The target is a Stage 0 sporulation protein A homolog from Clostridium sp. BL8, possibly a single domain of it. The site is a hydrophobic patch spanning helix, loop and strand, bordered by charged residues.

Target sequence: MNCIIIDDEFPAIEELSYFINNYSSIIIIEKFDDSIKALQFVQNNSVDIIFLDINMPKLDGMTFSRVINTLKSKPLIVFISAYREHALEAFEVSAFDYILKPYPEDRIIATLKKLENSNYINK

Starting minibinder, 88 residues: SDKEEQLLMFIKVLQIYLRDGELSEELVDRLKRNFEKFKDYLPEEAYEELMRDFDYIKRNLLDPGKVERALEKMIEAMEEFIKRKRAQ

Here is the predicted structure of the unmutated complex.
């Protein structure tokens, strides 16, 4: 079970990487600060989970998610955002979870455990 | 179930707006439209009551206390339904 991280803020990528590496068996295969490069990667590589910041300069996370949802084998999408007003949009694109920054440790760990159980049970 | 997971996610959305809620008439209408996917999953009476709760919130957007109490009531009702269904 693998993932990518997409966030234009390096500290946010590093914080999330810490939790994924220390509290899960999920393998981070790439980190992106550019959603267009991330989209190209997902189109050419097998990705199980995408951790995605909604607010990115070139291609916003909601538009990114809509494109990803057209794929045959679509990844599970977890939004990590400073902005609460996009929570309903995350529901509308069938996101796996929506996590507000700053997130407490137990919030992200709970999501990681749910993701591991989802991969084991589903598909 | 897939509907149970969707309802749990919808509850999380409501909890986010409850905590820091700036609800607008447009946002309530969107919440209501998205909630319609649960029509055949919930008991008819429970579904109709929750739909009326959205309308109540929409009419009372200028009273944060009424909005907060209504959201709390709705979340509790949905959580209790899931609890009862899991006990079956």
């Amino acid at each position: 079970m693998n993932c990518i991280i997409i966030d234009d803020e390096f500290p946010a990528i590093e914080e999330l990487s810490y939790f994924i590496n220390n509290y899960s068996s999920i393998i981070i295969i790439e980190k992106f600060d550019d959603s267009i490069k991330a989209l190209q990667f997902v189109q050419n590589n097998s990705v199980d989970i995408i951790f995605l910041d909604i607010n990115m300069p070139k291609l916003d996370g909601m538009t990114f998610s809509r494109v990803i949802n057209t794929l045959k084998s679509k990844p599970l999408i977890v939004f990590i955002s400073a902005y609460r007003e996009h929570a309903l949009e995350a529901f509308e694109v069938s996101a796996f979870d929506y996590i507000l920054k700053p997130y407490p440790e137990d919030r992200i760990i709970a999501t990681l455990k749910k993701l591991e159980n989802s991969n084991y049970i589903n598909k | 179930s897939d509907k149970e997971e969707q309802l749990l996610m919808f509850i999380k959305v409501l909890q986010i707006y409850l905590r820091d809620g700036e609800l607008s008439e447009e946002l309530v209408d969107r919440l209501k439209r998205n909630f319609e996917k649960f029509k055949d999953y919930l008991p008819e009476e429970a579904y109709e009551e929750l739909m009326r709760d959205f309308d109540y919130i929409k009419r009372n957007l200028l009273d944060p206390g009424k909005v907060e109490r209504a959201l709390e009531k709705m979340i509790e009702a949905m959580e209790e339904f899931i609890k009862r269904k899991r006990a079956q």

The binder's first two helices cover target residues L88 and F91. All structures and binding changes here come from a model's predictions, not from measurements. Mutated positions always belong to the binder, and the residues they contact to the target.

## Candidate 1

Helix 1's F10 rests on target F91, while loop residue E22 has no steady partner. F to N at position 10 with E to L at position 22: a much worse predicted binder. The model cannot place it reliably, plausibly because polar asparagine covers F91 poorly.

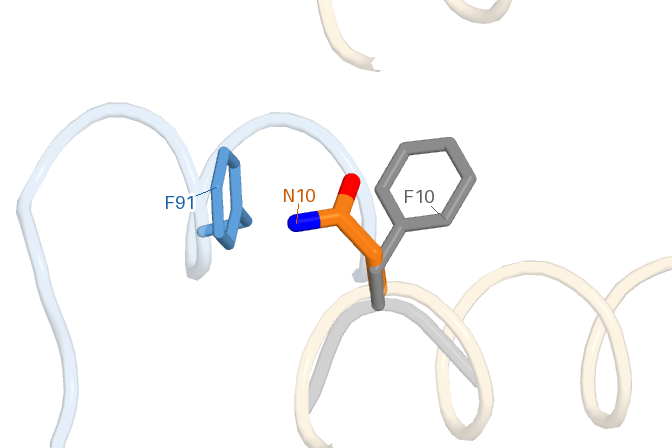
F to N at position 10 beside target F91, with the old side chain gray, the new orange and the target's residues blue. In every panel, a dashed line is a polar contact in that particular model; the description keeps to bonds found in a majority of the models.

## Candidate 2

F10 meets target F91, and helix 2's L27 meets L88. F to L at position 10 and L to A at position 27 in the binder: predicted to bind far more poorly than the current lead. No dependable pose emerges. Both mutations trim hydrophobic bulk, so either could be responsible.

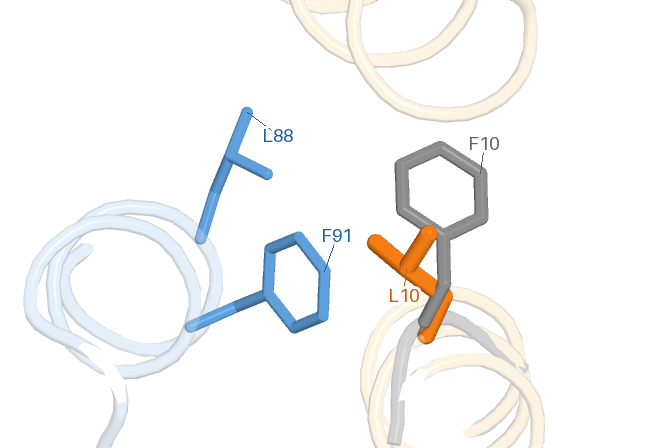
F to L at position 10, with target L88 and F91.

## Candidate 3

Y17 hydrogen-bonds to the target backbone at E85 and L88 and, like L31, leans on L88. Once Y to M at position 17 and L to K at position 31 are made, the predicted interaction is severely undermined. Placement becomes uncertain. Methionine lacks tyrosine's hydroxyl, and lysine probably suits the hydrophobic patch badly.

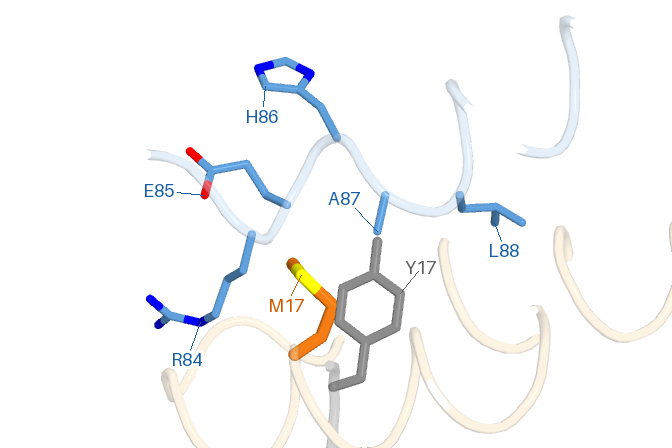
Y to M at position 17, overlaid on the earlier pose, with target R84 through L88.

## Candidate 4

S1 has no steady contact, while helix 1's K12 forms a salt bridge with target D97 but sits near positive R107 and K114. S to P at position 1 with K to V at position 12: a better predicted binder, and the new lead.

V12 settles against Y98, and P1 grazes S94 and A95. Binder M9 also reaches Y98, and binder E5 gains contact with F96 and a hydrogen bond to S118, though Y17 loses its bond to L88. Less repulsion and more packing may outweigh the lost salt bridge.

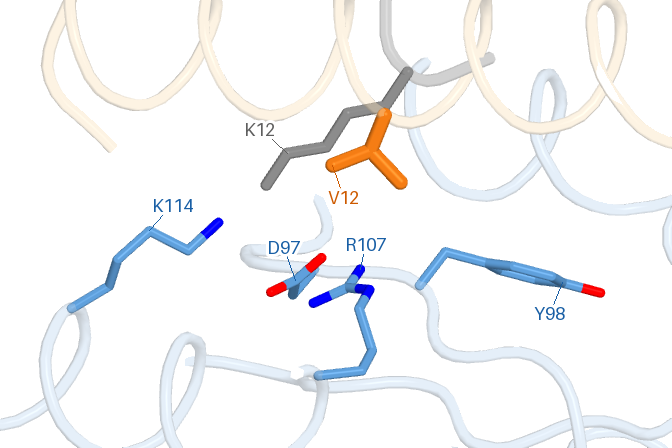
K to V at position 12, with target D97, Y98, R107 and K114.

## Candidate 5

D2 brushes target N119, loop residue D20 contacts R84 with a backbone hydrogen bond, and helix 4's K83 has no partner. D to S at position 2, D to E at position 20 and K to E at position 83 in the binder: expected to bind better than the current lead, so all three stay.

E20 still lies against R84, without that hydrogen bond, and binder P1 now meets F96. S2 and E83 make no lasting contacts, and no single mutation can take the credit.

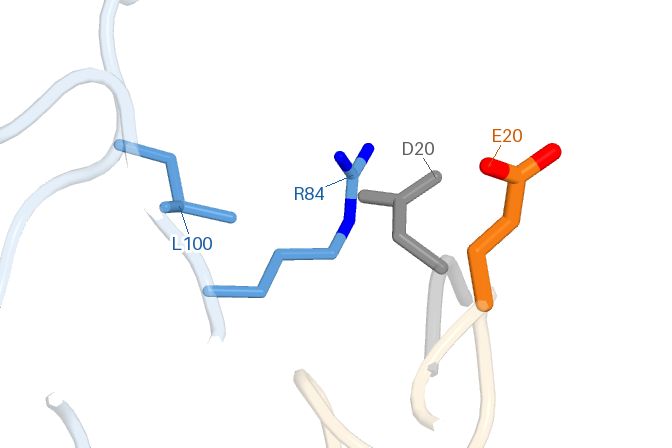
D to E at position 20, with target R84 and L100.

## Candidate 6

E5 engages target F96 and S118, and F38 rests on F91. Once E to P at position 5 and F to P at position 38 are made, the modelled interaction is greatly weakened. Both prolines only skim those partners, and binder P1 and V12 lose their packing, although K37 gains hydrogen bonds to the target backbone. Proline probably distorts both helices.

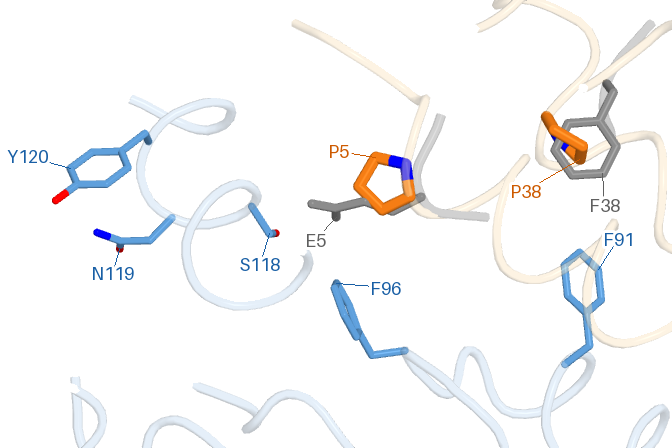
E to P at position 5 and F to P at position 38, with target F91, F96 and S118.

## Candidate 7

E5 hydrogen-bonds to target S118, and F10 covers F91. E to H at position 5 with F to M at position 10: a far worse predicted binder. H5 bonds to the F96 backbone instead, M10 still reaches F91, and binder P1 and V12 lose their packing. The missing S118 bond or aromatic ring could each matter.

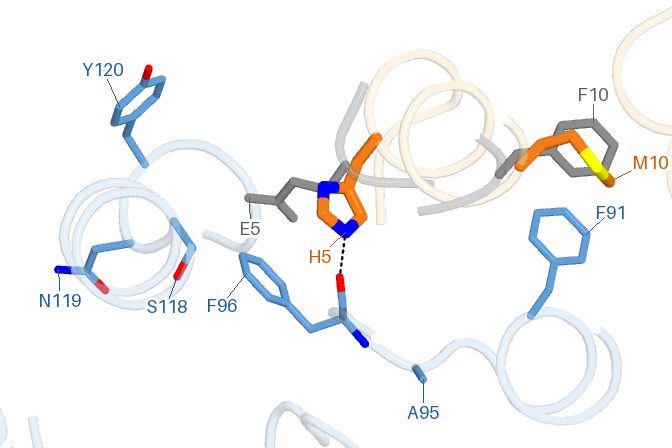
E to H at position 5 and F to M at position 10, with target F91, F96 and S118.

## Candidate 8

In helix 1, M9 nestles among target A90, F91, D97 and Y98, V12 touches Y98, and Q15 is free. M to E at position 9, V to A at position 12 and Q to Y at position 15 in the binder: predicted to fall far below the current lead. The model finds no convincing arrangement. Burying glutamate beside negative D97 is a likely cost.

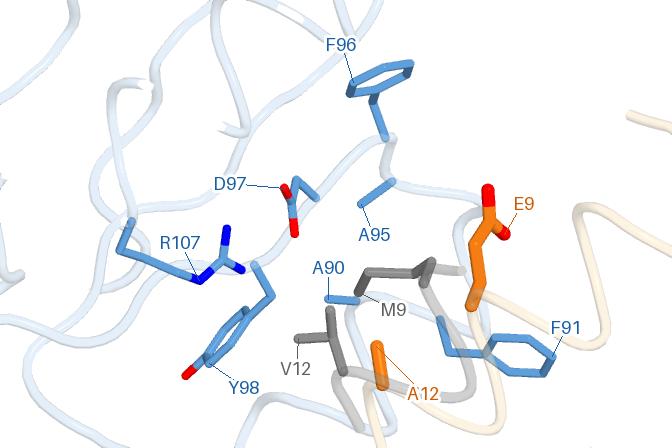
M to E at position 9 and V to A at position 12, with target F91, D97 and Y98.

## Candidate 9

K37 lies against target F91, and loop residue L62 has no steady contact. Once K to R at position 37 and L to S at position 62 are made, the predicted interaction is preserved, and the current lead stays. R37 keeps the F91 contact, presumably because its long side chain serves like lysine's.

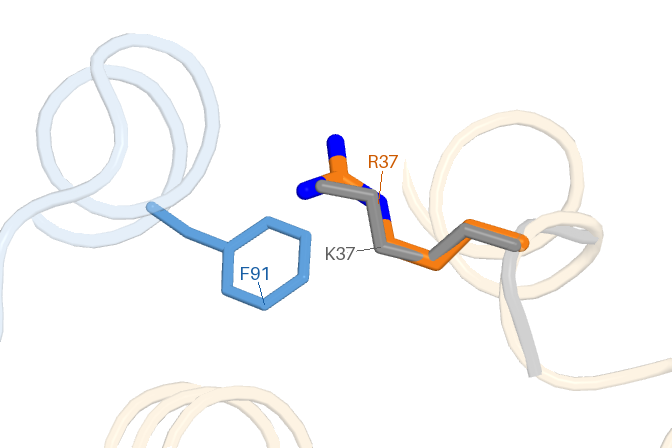
K to R at position 37, with target F91.

## Candidate 10

F10 and K37 both touch target F91. F to M at position 10 with K to A at position 37: a much worse predicted binder. M10 retains the contact, A37 does not, and binder P1 slips off F96. Methionine may be a poor substitute for a ring here, though its effect is not isolated.

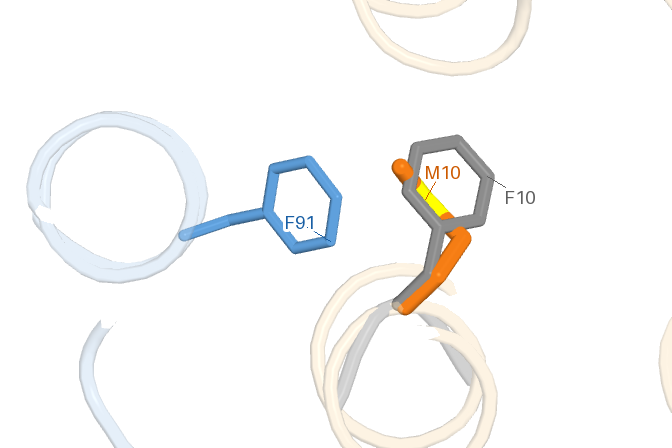
F to M at position 10, with target F91.

## Candidate 11

Helix 1's R19 has no steady partner, while K37 leans on target F91. R to E at position 19 and K to E at position 37 in the binder: expected to bind better than the current lead, and both are carried forward.

E19 stays free and E37 only grazes F91, so contacts do not explain the gain. The more negative overall charge might contribute.

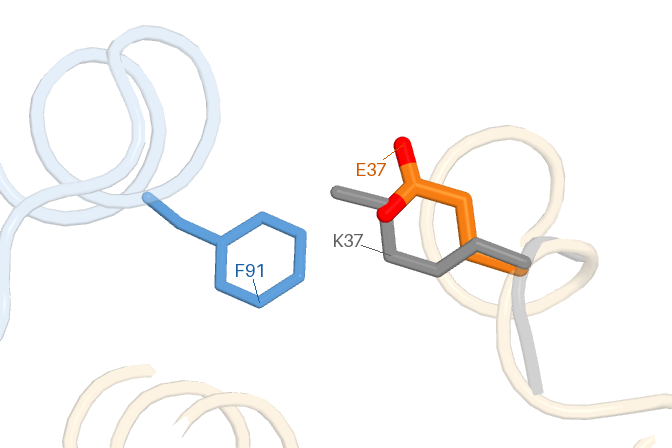
K to E at position 37, with target F91.

## Candidate 12

E5 holds target F96 and S118, while helix 2's N34 touches F91 and hydrogen-bonds to E92. Once E to D at position 5 and N to H at position 34 are made, the computed interaction is badly undermined. H34 keeps its predecessor's contacts, but D5 disengages and binder P1 loses F96. Aspartate is probably too short.

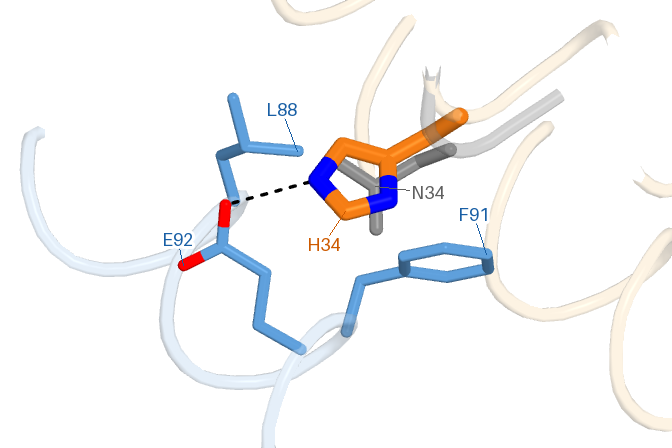
N to H at position 34, with target L88, F91 and E92.

## Candidate 13

M9 sits by target F91 and Y98, and V13 against A87 and L88. M to H at position 9 with V to I at position 13: a far worse predicted binder. Its pose is unresolved. A rigid polar ring may fit poorly, or isoleucine may crowd the interface.

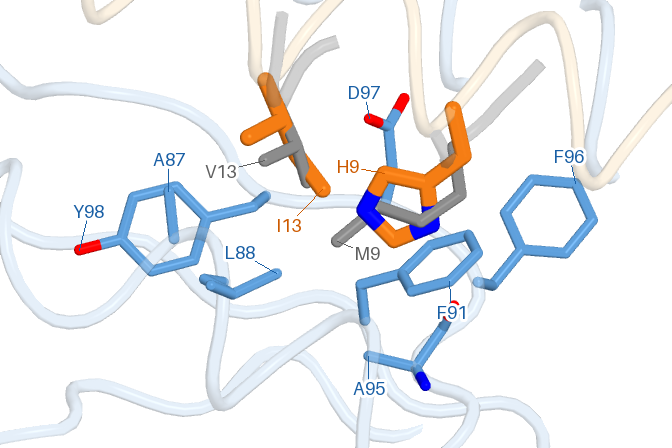
M to H at position 9 and V to I at position 13, with target A87, L88, F91 and Y98.

## Candidate 14

M9 spans target A90, F91, D97 and Y98, and L31 covers L88. M to V at position 9 and L to A at position 31 in the binder: predicted to be much poorer than the current lead. V9 keeps only F91, A31 hardly reaches L88, and binder P1 and I16 lose F96 and A87, respectively. The smaller side chains likely leave gaps.

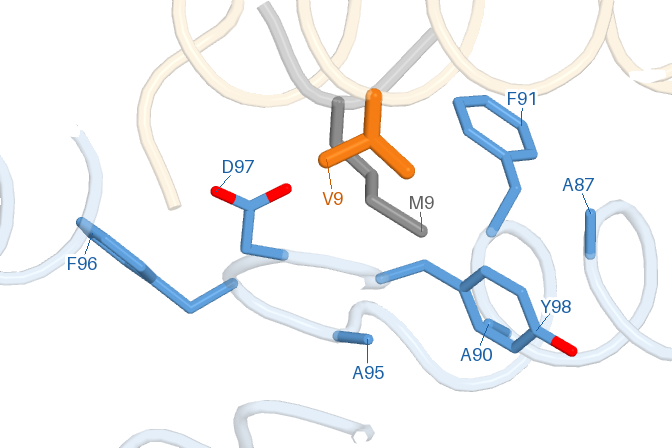
M to V at position 9, with target A90, F91, D97 and Y98.

## Candidate 15

L8 brushes target K114, E37 brushes F91, and R30 lies on L88 while pairing with E92. Once L to I at position 8, R to F at position 30 and E to D at position 37 are made, the predicted interaction is sharply weakened. No trustworthy pose remains, perhaps because phenylalanine cannot form the E92 salt bridge.

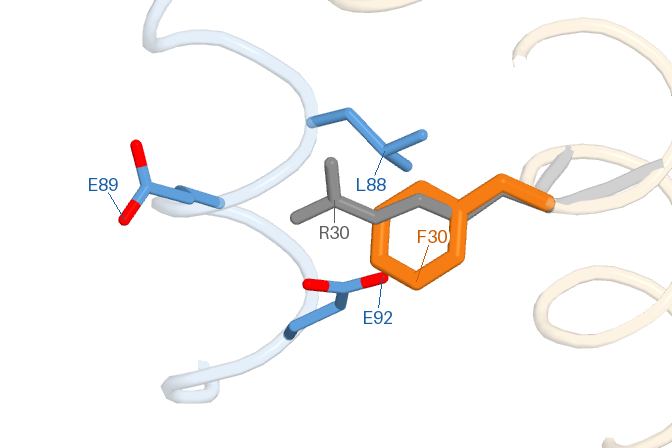
R to F at position 30, overlaid on the earlier pose, with target L88, E89 and E92.

## Candidate 16

E5 and N34 hydrogen-bond to target S118 and E92, respectively. E to D at position 5 with N to V at position 34: a much worse predicted binder. D5 again disengages, binder P1 loses F96, and V34 touches L88 and F91 but not E92. Both lost hydrogen bonds may count.

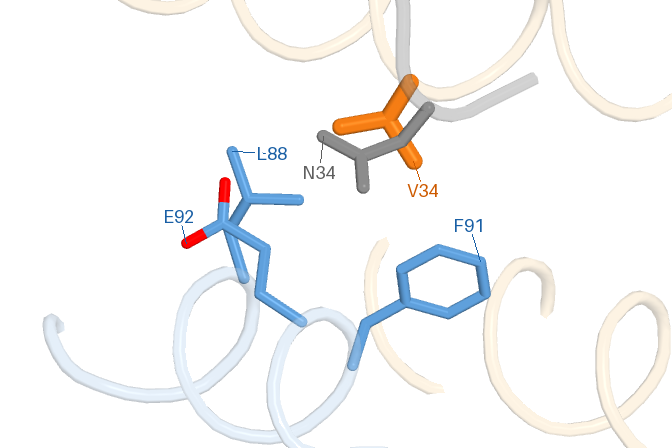
N to V at position 34, with target L88, F91 and E92.

## Candidate 17

E5 contacts target F96 and S118, and E20 by now forms a salt bridge with R84. E to W at position 5 and E to F at position 20 in the binder: expected to bind far more poorly than the current lead. W5 meets F96 and K114, F20 meets R84 and L100, and binder P1 loses F96. Aromatic bulk apparently cannot replace these polar interactions.

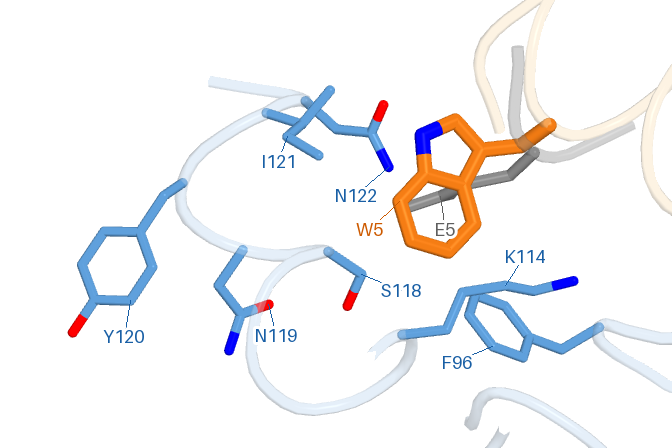
E to W at position 5, with target F96, K114 and S118.

## What the target wants

The best design is candidate 11, which includes the mutations of candidates 4 and 5 and is predicted to bind far better than the start, in a confidently modelled pose.

Final sequence: PSKEEQLLMFIVVLQIYLEEGELSEELVDRLKRNFEEFKDYLPEEAYEELMRDFDYIKRNLLDPGKVERALEKMIEAMEEFIERKRAQ

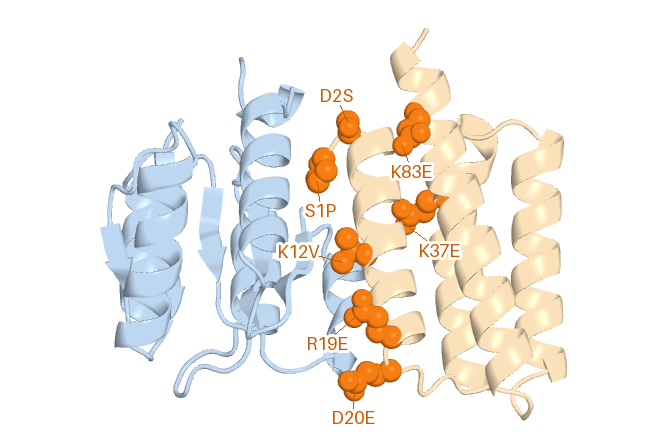
The final complex, with the target pale blue, the binder pale orange and side chains that differ from the start as orange spheres.

The predictions favor a hydrophobic center: flexible M9 between target F91 and Y98, aromatic F10 and F38 on F91, and aliphatic V12, V13, I16 and L31 across A87, L88 and Y98. Around it, they favor polar side chains with enough reach: binder E5 to target S118, E20 to R84, and R30 and N34 to E92. Position 37 accepts either charge.

Because the mutations come in groups, these preferences are inferences. They argue against shrinking the central side chains or making them polar, putting proline in the contact helices, shortening E5, swapping salt bridges for aromatic rings, and placing positive charge near target R107 and K114.